The N-terminal domain of a Vta1/callose synthase domain-containing protein from sordariomyceta offers a mostly helical surface on which aromatic and aliphatic side chains lie beside polar and charged ones. A nanobody binding there has to cover the greasy parts without leaving the polar groups unpaired.

Target: MASQIPPKLKTADLTRFIIKAAQLEKAKPVISYWCEYWIVNQILSKGLHTGDAETLQYTTTLMEKLERV

Starting nanobody: QVQLQESGGGLVQAGGSLKLSCTASGLTSLIRVMGWFRQIARKKREFVASIDLRDGSTNYLDSVKGRFIISRDDAKNTLYLQMNSLKPEDTAVYYCAAGYLASRARRSDFYQYWGQGTQVTVSS

Here is the predicted structure of the unmutated complex.
């Protein structure tokens, strides 16, 4: 989980939120979903995906996950 | 930065038609859905219609289905709402909105960008 977090998201201090959403997914799935949605908004509003293929792929994958729930 | 601007509102008699426009600037390629919401005074914003920007699929509030048509012109970055057979109950401020998730298109909470609104008044 932490090893798959793009470096740009670690630098932007998003690691703790990503980990927390994953820890909550089984027991509190609604809270986890809103946390992941908030993470997507942080990435896109701050443009962290721009010029960074790893972050773009991570964000796209997370968005597709949220679409399926 | 994303900016949305509505136009085309006004006063119309029951049974009449209006076409609302929403011009967008700064729209990113990751915006997945655009929609129209409406609001009467202090009530919650009510979903009206949405269009998925990837595949063109649309959703409508049941009470407007068959009367309202959402469409877009990608070349002009403009979203439209054709409103036909208008009723006094359609009177509201109409808002254009853009969001990241098409699966939540009916929920205003999932739209990150909003216009200022345009008043539509349908007289009986």
């Amino acid at each position: 989980m932490a090893s798959q977090i793009p470096p740009k998201l670690k630098t932007a201090d998003l690691t703790r939120f990503i980990i927390k959403a994953a820890q909550l997914e089984k027991a509190k799935p609604v809270i986890s979903y809103w946390c992941e949605y908030w993470i997507v908004n942080q990435i896109l509003s701050k443009g962290l995906h721009t010029g960074d293929a790893e972050t773009l792929q991570y964000t796209t994958t997370l968005m597709e996950k949220l679409e399926r729930v | 930065q994303v900016q949305l601007q509505e136009s085309g509102g006004g006063l119309v008699q029951a049974g009449g038609s209006l076409k609302l426009s929403c011009t967008a600037s700064g729209l990113t390629s990751l915006i997945r859905v655009m929609g129209w919401f409406r609001q009467i005074a202090r009530k919650k914003r009510e979903f009206v219609a949405s269009i998925d920007l990837r595949d063109g699929s649309t959703n409508y509030l049941d009470s407007v289905k068959g009367r309202f048509i959402i469409s877009r012109d990608d070349a002009k970055n403009t979203l439209y709402l054709q409103m036909n057979s208008l009723k006094p109950e359609d009177t509201a401020v109409y808002y254009c909105a853009a969001g990241y998730l098409a699966s939540r298109a009916r929920r205003s909470d999932f739209y990150q960008y909003w216009g200022q609104g345009t008043q539509v008044t349908v007289s009986s």

All structures, and every gain, loss or tie described here, were calculated rather than measured. Residues are numbered sequentially along each chain, not by an antibody scheme. Each variant was built on and compared with the template, the best design up to that point.

## Variant 1: L30F+Q112E

Binder Leu30, in CDR1, lay against target Leu44, while Gln112, in CDR3, hydrogen-bonded to target Tyr37 and touched Asn41. In this binder, L30F+Q112E was predicted to boost binding, and the variant became the template.

Phe30 reached beyond Leu44 to the target's His49, Leu56, Thr59 and Met63. Glu112 kept its predecessor's contacts and also leaned on Tyr37, and binder Tyr100 picked up Met63. Broader hydrophobic coverage may have helped, but neither substitution could be credited alone.

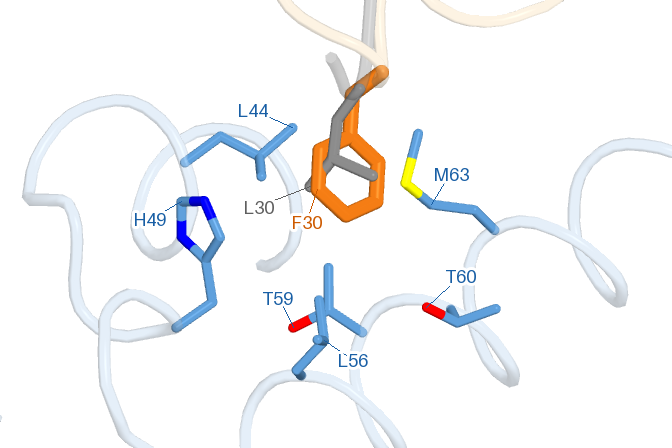
L30F near target Leu44, His49, Leu56 and Met63, with the old side chain gray, the new one orange and target residues blue. These views use one predicted model apiece and draw its polar contacts as dashes; only those that persist from model to model count as bonds in the text.

## Variant 2: L101P

Binder Leu101, in CDR3, rested on target Tyr37, Leu66 and Glu67. With L101P, the modelled association seemed to deteriorate sharply.

No reliable binding mode emerged. Proline probably lacked leucine's reach, and its ring may also have distorted the loop.

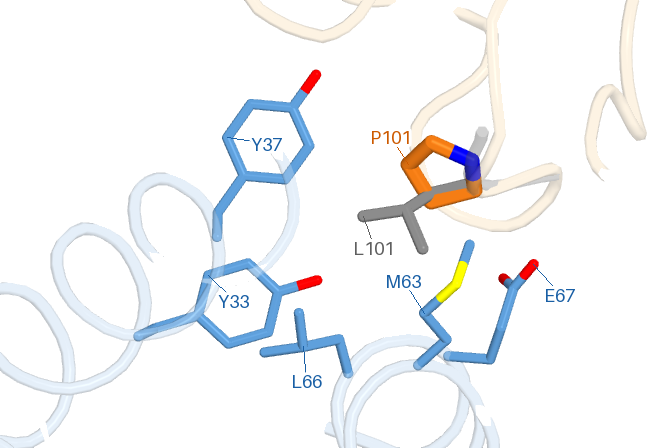
L101P, laid onto the template's pose, near target Tyr37, Leu66 and Glu67.

## Variant 3: F110Y

Binder Phe110, in CDR3, sat against target Tyr33, Trp34 and Tyr37, with a backbone hydrogen bond to Tyr37. The F110Y variant was predicted to bind worse.

Tyr110 kept all of this, and binder Tyr100 gained target Asn41, so the contacts did not explain the loss. The added hydroxyl may have shed water without finding a partner.

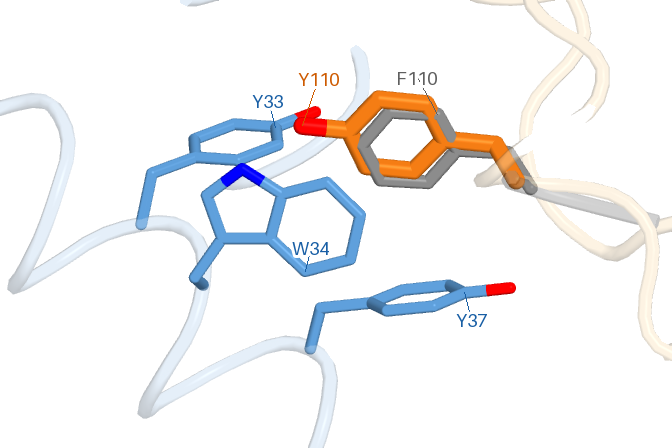
F110Y beside target Tyr33, Trp34 and Tyr37.

## Variant 4: Y100W

Binder Tyr100, in CDR3, touched target Leu44 and Met63. The model said Y100W strengthened the interface, making this the new template.

Trp100 left Leu44, spread across Tyr37, Val40, Met63 and Leu66, and hydrogen-bonded to Asn41. The indole seemed to suit this patch by pairing a broad nonpolar face with an NH donor. Binder Arg104 stopped packing against target Tyr33 but kept its hydrogen bond there.

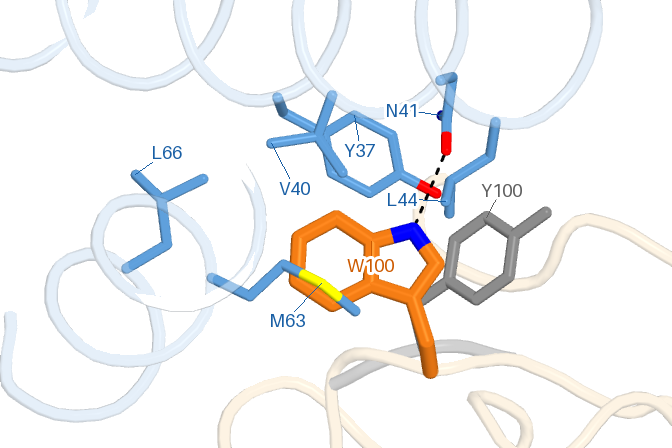
Y100W among target Tyr37, Val40, Asn41, Leu44, Met63 and Leu66.

## Variant 5: R104Q

Binder Arg104, in CDR3, hydrogen-bonded to target Tyr33 and the backbone of Val69. In this binder, R104Q did not appreciably alter predicted binding, so the template stayed.

Gln104 retained only the bond to Tyr33, suggesting that the positive charge and the Val69 link were dispensable.

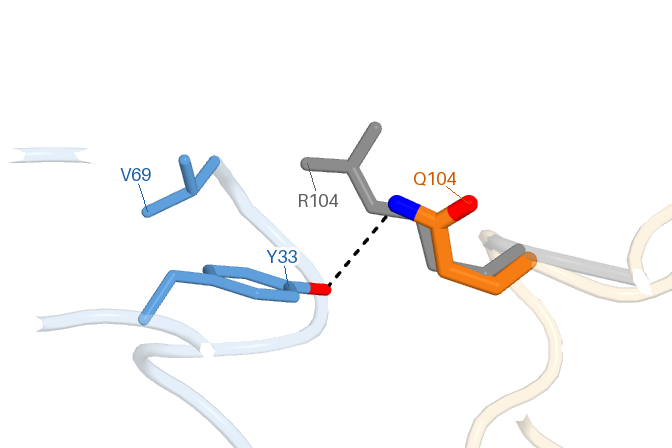
R104Q near target Tyr33 and Val69.

## Variant 6: A102I

Binder Ala102, in CDR3, hydrogen-bonded through its backbone to target Glu67. With A102I, the computed association seemed to hold, and alanine was retained.

Ile102 made the same bond and nothing more, as expected of a position that works through its main chain.

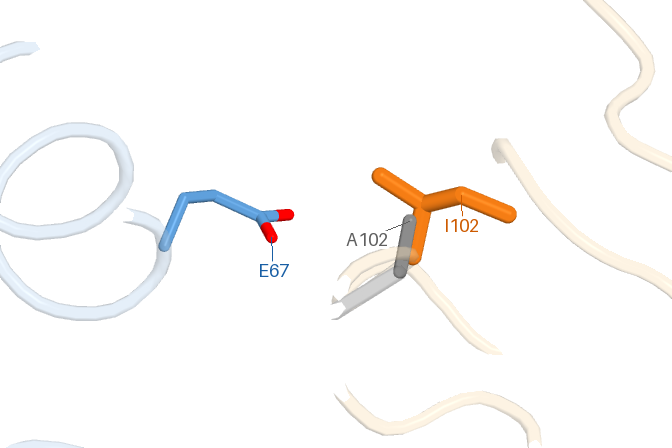
A102I beside target Glu67.

## Variant 7: F30I

Binder Phe30 covered target Leu44, His49, Leu56 and Met63. The F30I variant was predicted to bind about as well and was not adopted.

Ile30 reached only Leu44 and Met63. A smaller hydrophobic group apparently sufficed, with His49 and Leu56 contributing little.

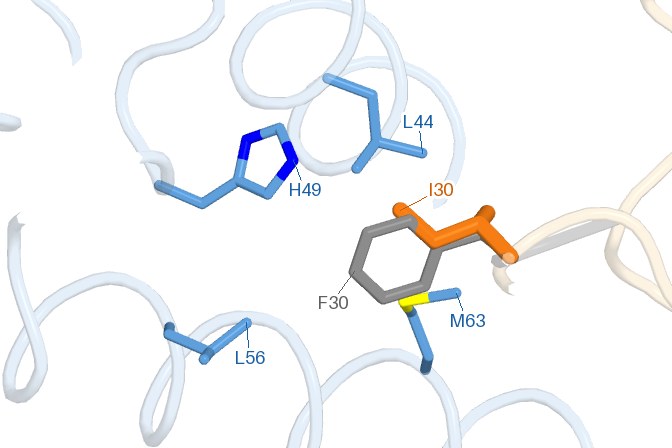
F30I near target Leu44, His49, Leu56 and Met63.

## Variant 8: L101V

Binder Leu101 now bridged target Tyr33, Tyr37, Leu66 and Glu67. The model said L101V greatly weakened the interface.

Val101 touched only Tyr37. Binder Ser103 also stopped packing on Glu67, although Arg104 settled back against Tyr33. Like proline, valine was probably too short to span the target's helices.

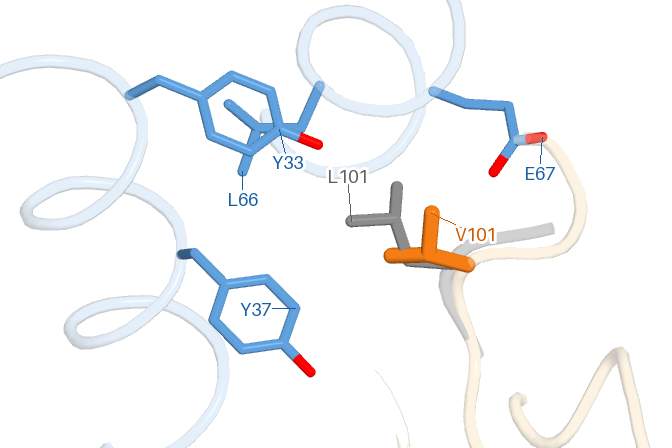
L101V among target Tyr33, Tyr37, Leu66 and Glu67.

## Variant 9: F110L+Y111P

Binder Phe110 lay on the target's Tyr33, Trp34 and Tyr37, which neighbouring Tyr111 only grazed at Tyr37. In this binder, F110L+Y111P steeply reduced predicted binding.

Leu110 lost Tyr33, and Pro111 made no lasting contact. Binder Leu101 also lost Tyr33, Ser103 loosened its hold on Glu67, and Arg104 and Arg107 came to rest on Trp34. The loop seemed to have shifted, and either substitution could have been responsible.

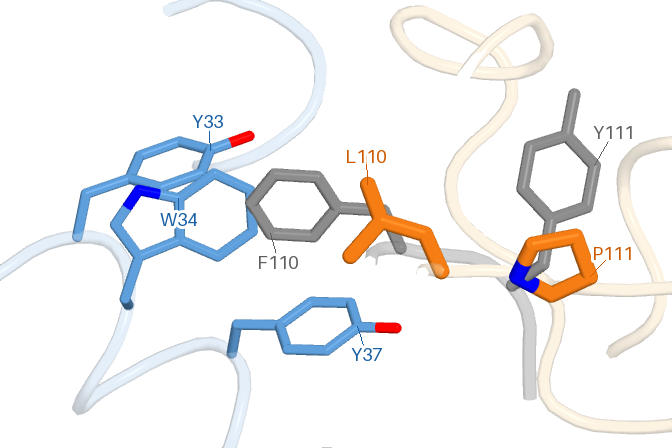
F110L+Y111P near target Tyr33, Trp34 and Tyr37.

## Variant 10: W100F+R104F

Binder Trp100 filled the target's nonpolar patch and hydrogen-bonded to Asn41, while Arg104 bonded to target Tyr33 and Val69. With W100F+R104F, the modelled association seemed to deteriorate severely.

The nanobody could not be placed with confidence. Phenylalanine offers no side-chain donor at either position, a plausible cause, though this variant could not apportion the loss.

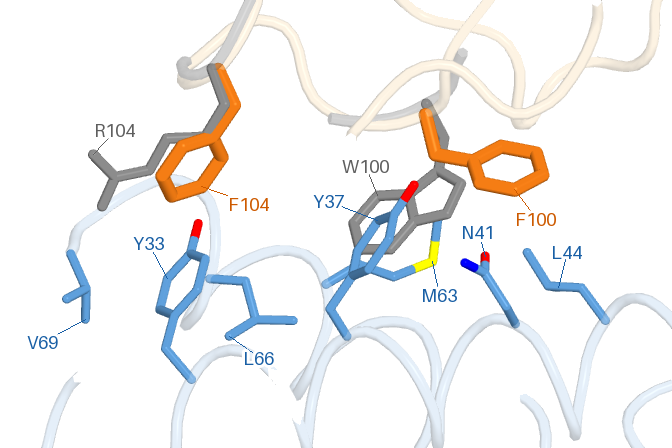
W100F+R104F, laid onto the template's pose, near target Tyr33, Tyr37, Asn41, Met63 and Val69.

## Variant 11: R32G+R104K

Binder Arg32, in CDR1, formed a salt bridge with target Glu67, and Arg104 bonded to target Tyr33 and Val69. The R32G+R104K variant was predicted to bind far worse.

The salt bridge vanished, and Lys104 kept only the Val69 bond. Binder Trp100 moved off Val40, Met63 and Leu66 toward Leu44. Either missing polar link might have unsettled the fit.

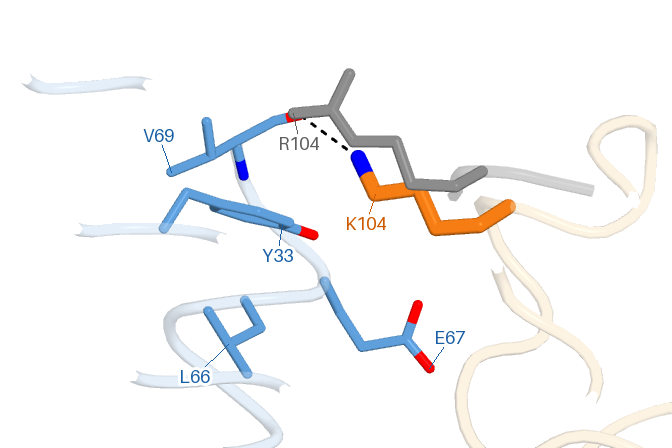
R104K near target Tyr33, Leu66, Glu67 and Val69.

## Variant 12: Y111D

Binder Tyr111, in CDR3, merely brushed target Tyr37. The model said Y111D weakened the interface drastically.

No dependable complex was predicted, which so faint a contact could not explain. The ring may have supported the loop's shape, or a negative charge beside binder Asp109 and Glu112 may have been unfavourable.

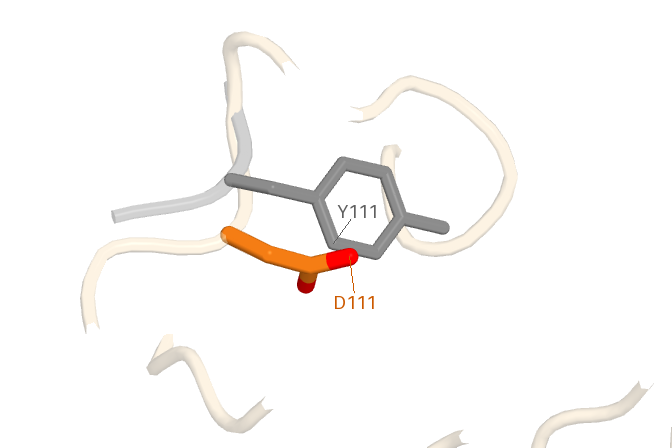
Y111D, with no target residue close enough to be drawn.

## Variant 13: W100Y+E112Q

Binder Trp100 spanned target Tyr37, Val40, Asn41, Met63 and Leu66, and Glu112 bonded to and leaned on Tyr37. Restoring both starting residues through W100Y+E112Q reduced predicted binding.

Tyr100 fell back to Leu44 and Met63, Gln112 kept the Tyr37 bond but packed on Asn41, and binder Leu101 lost Tyr33. This agreed with the earlier gain from tryptophan but left the role of Glu112 unresolved.

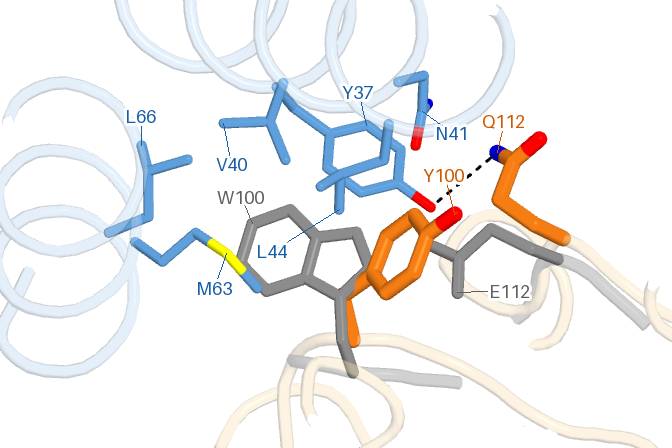
W100Y+E112Q near target Tyr37, Val40, Asn41, Leu44, Met63 and Leu66.

## Variant 14: D109N

Binder Asp109, in CDR3, rested against target Trp34. With D109N, the predicted association seemed to hold, leaving the template unchanged.

Asn109, similar in shape, made the same contact, so the charge appeared unimportant.

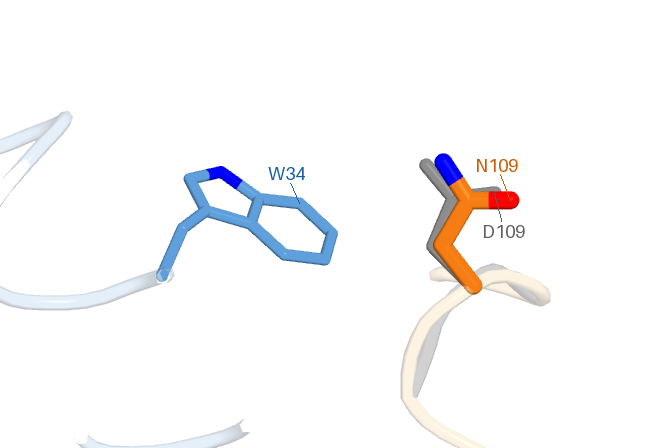
D109N beside target Trp34.

## Variant 15: R104F

Binder Arg104 hydrogen-bonded to target Tyr33 and the Val69 backbone. The R104F variant was computed to bind much worse.

Phe104 lay against Tyr33 but made neither bond. Binder Ser103 lost its packing on Glu67, and Trp100 gained Leu44. Since glutamine had been tolerated, a polar partner for Tyr33 seemed to matter. R104F alone could thus have accounted for the large drop in variant 10.

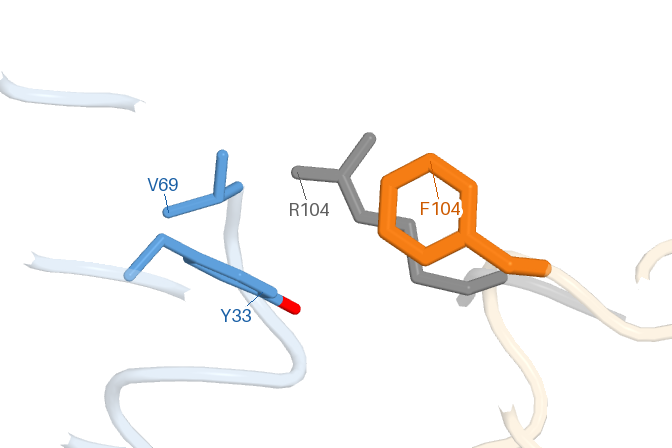
R104F near target Tyr33 and Val69.

## Variant 16: R107L+F110I

Binder Arg107, in CDR3, scarcely reached target Trp34, while Phe110 nestled among the target's aromatic rings. The model said R107L+F110I weakened the interface profoundly.

No convincing arrangement was found. Isoleucine may have been a poor stand-in for a flat ring, but the loss of Arg107 could also have contributed.

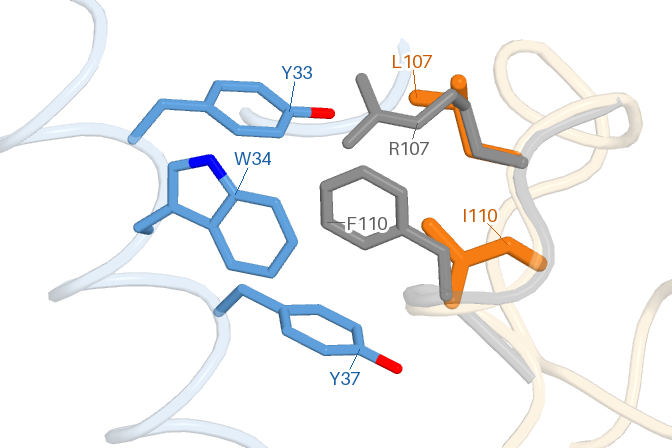
R107L+F110I, laid onto the template's pose, near target Tyr33, Trp34 and Tyr37.

## Variant 17: D109G+Y111H

Binder Asp109 touched target Trp34, and Tyr111 skimmed target Tyr37. In this binder, D109G+Y111H left predicted binding about the same and was not carried forward.

Gly109 only grazed Trp34 and Tyr37, and His111 stayed at the fringe of Tyr37. The side chain at 109 seemed expendable, and histidine may have preserved a ring's supporting role that aspartate could not.

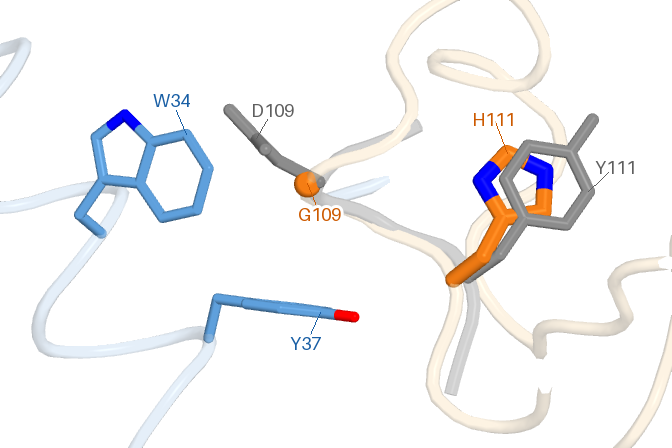
D109G+Y111H near target Trp34 and Tyr37.

## What the predictions favor

The best design was variant 4, carrying L30F+Y100W+Q112E. Its interface was modelled with confidence, and it was predicted to bind far better than the starting nanobody.

Final nanobody: QVQLQESGGGLVQAGGSLKLSCTASGLTSFIRVMGWFRQIARKKREFVASIDLRDGSTNYLDSVKGRFIISRDDAKNTLYLQMNSLKPEDTAVYYCAAGWLASRARRSDFYEYWGQGTQVTVSS

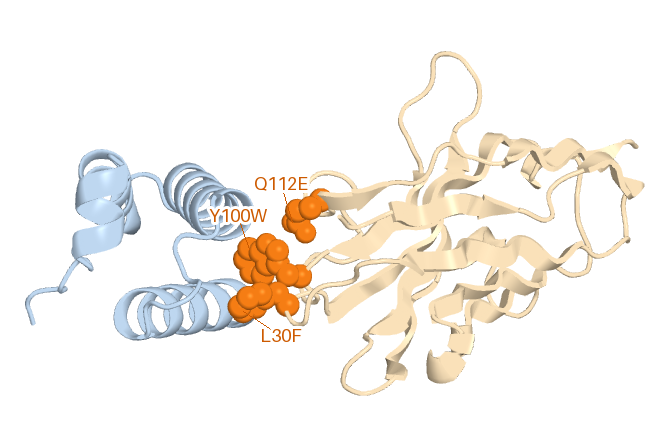
The final complex, with the target pale blue, the binder pale orange and the substituted side chains as orange spheres.

The predictions favored a hydrophobic core built from CDR3: tryptophan at binder position 100 to cover target Tyr37, Val40, Met63 and Leu66 while bonding to Asn41, leucine at 101 to reach from Tyr33 to Leu66, and phenylalanine at 110 against Tyr33, Trp34 and Tyr37. At position 30, phenylalanine or isoleucine served to cover Leu44 and Met63.

Around that core, the best model held target Glu67 with binder Arg32, Ser103 and the backbone of 102, and target Tyr37 with Glu112, although the individual worth of these links was not established. Position 104 favored arginine or glutamine bonded to Tyr33, and 111 appeared to prefer an aromatic ring. The side chains at 102 and 109 were forgiving.

The predictions argued against proline or valine at 101, phenylalanine at 104, tyrosine at 110 and aspartate at 111. Removing Arg32 or making 110 aliphatic also looked risky, though each was tested only alongside another substitution.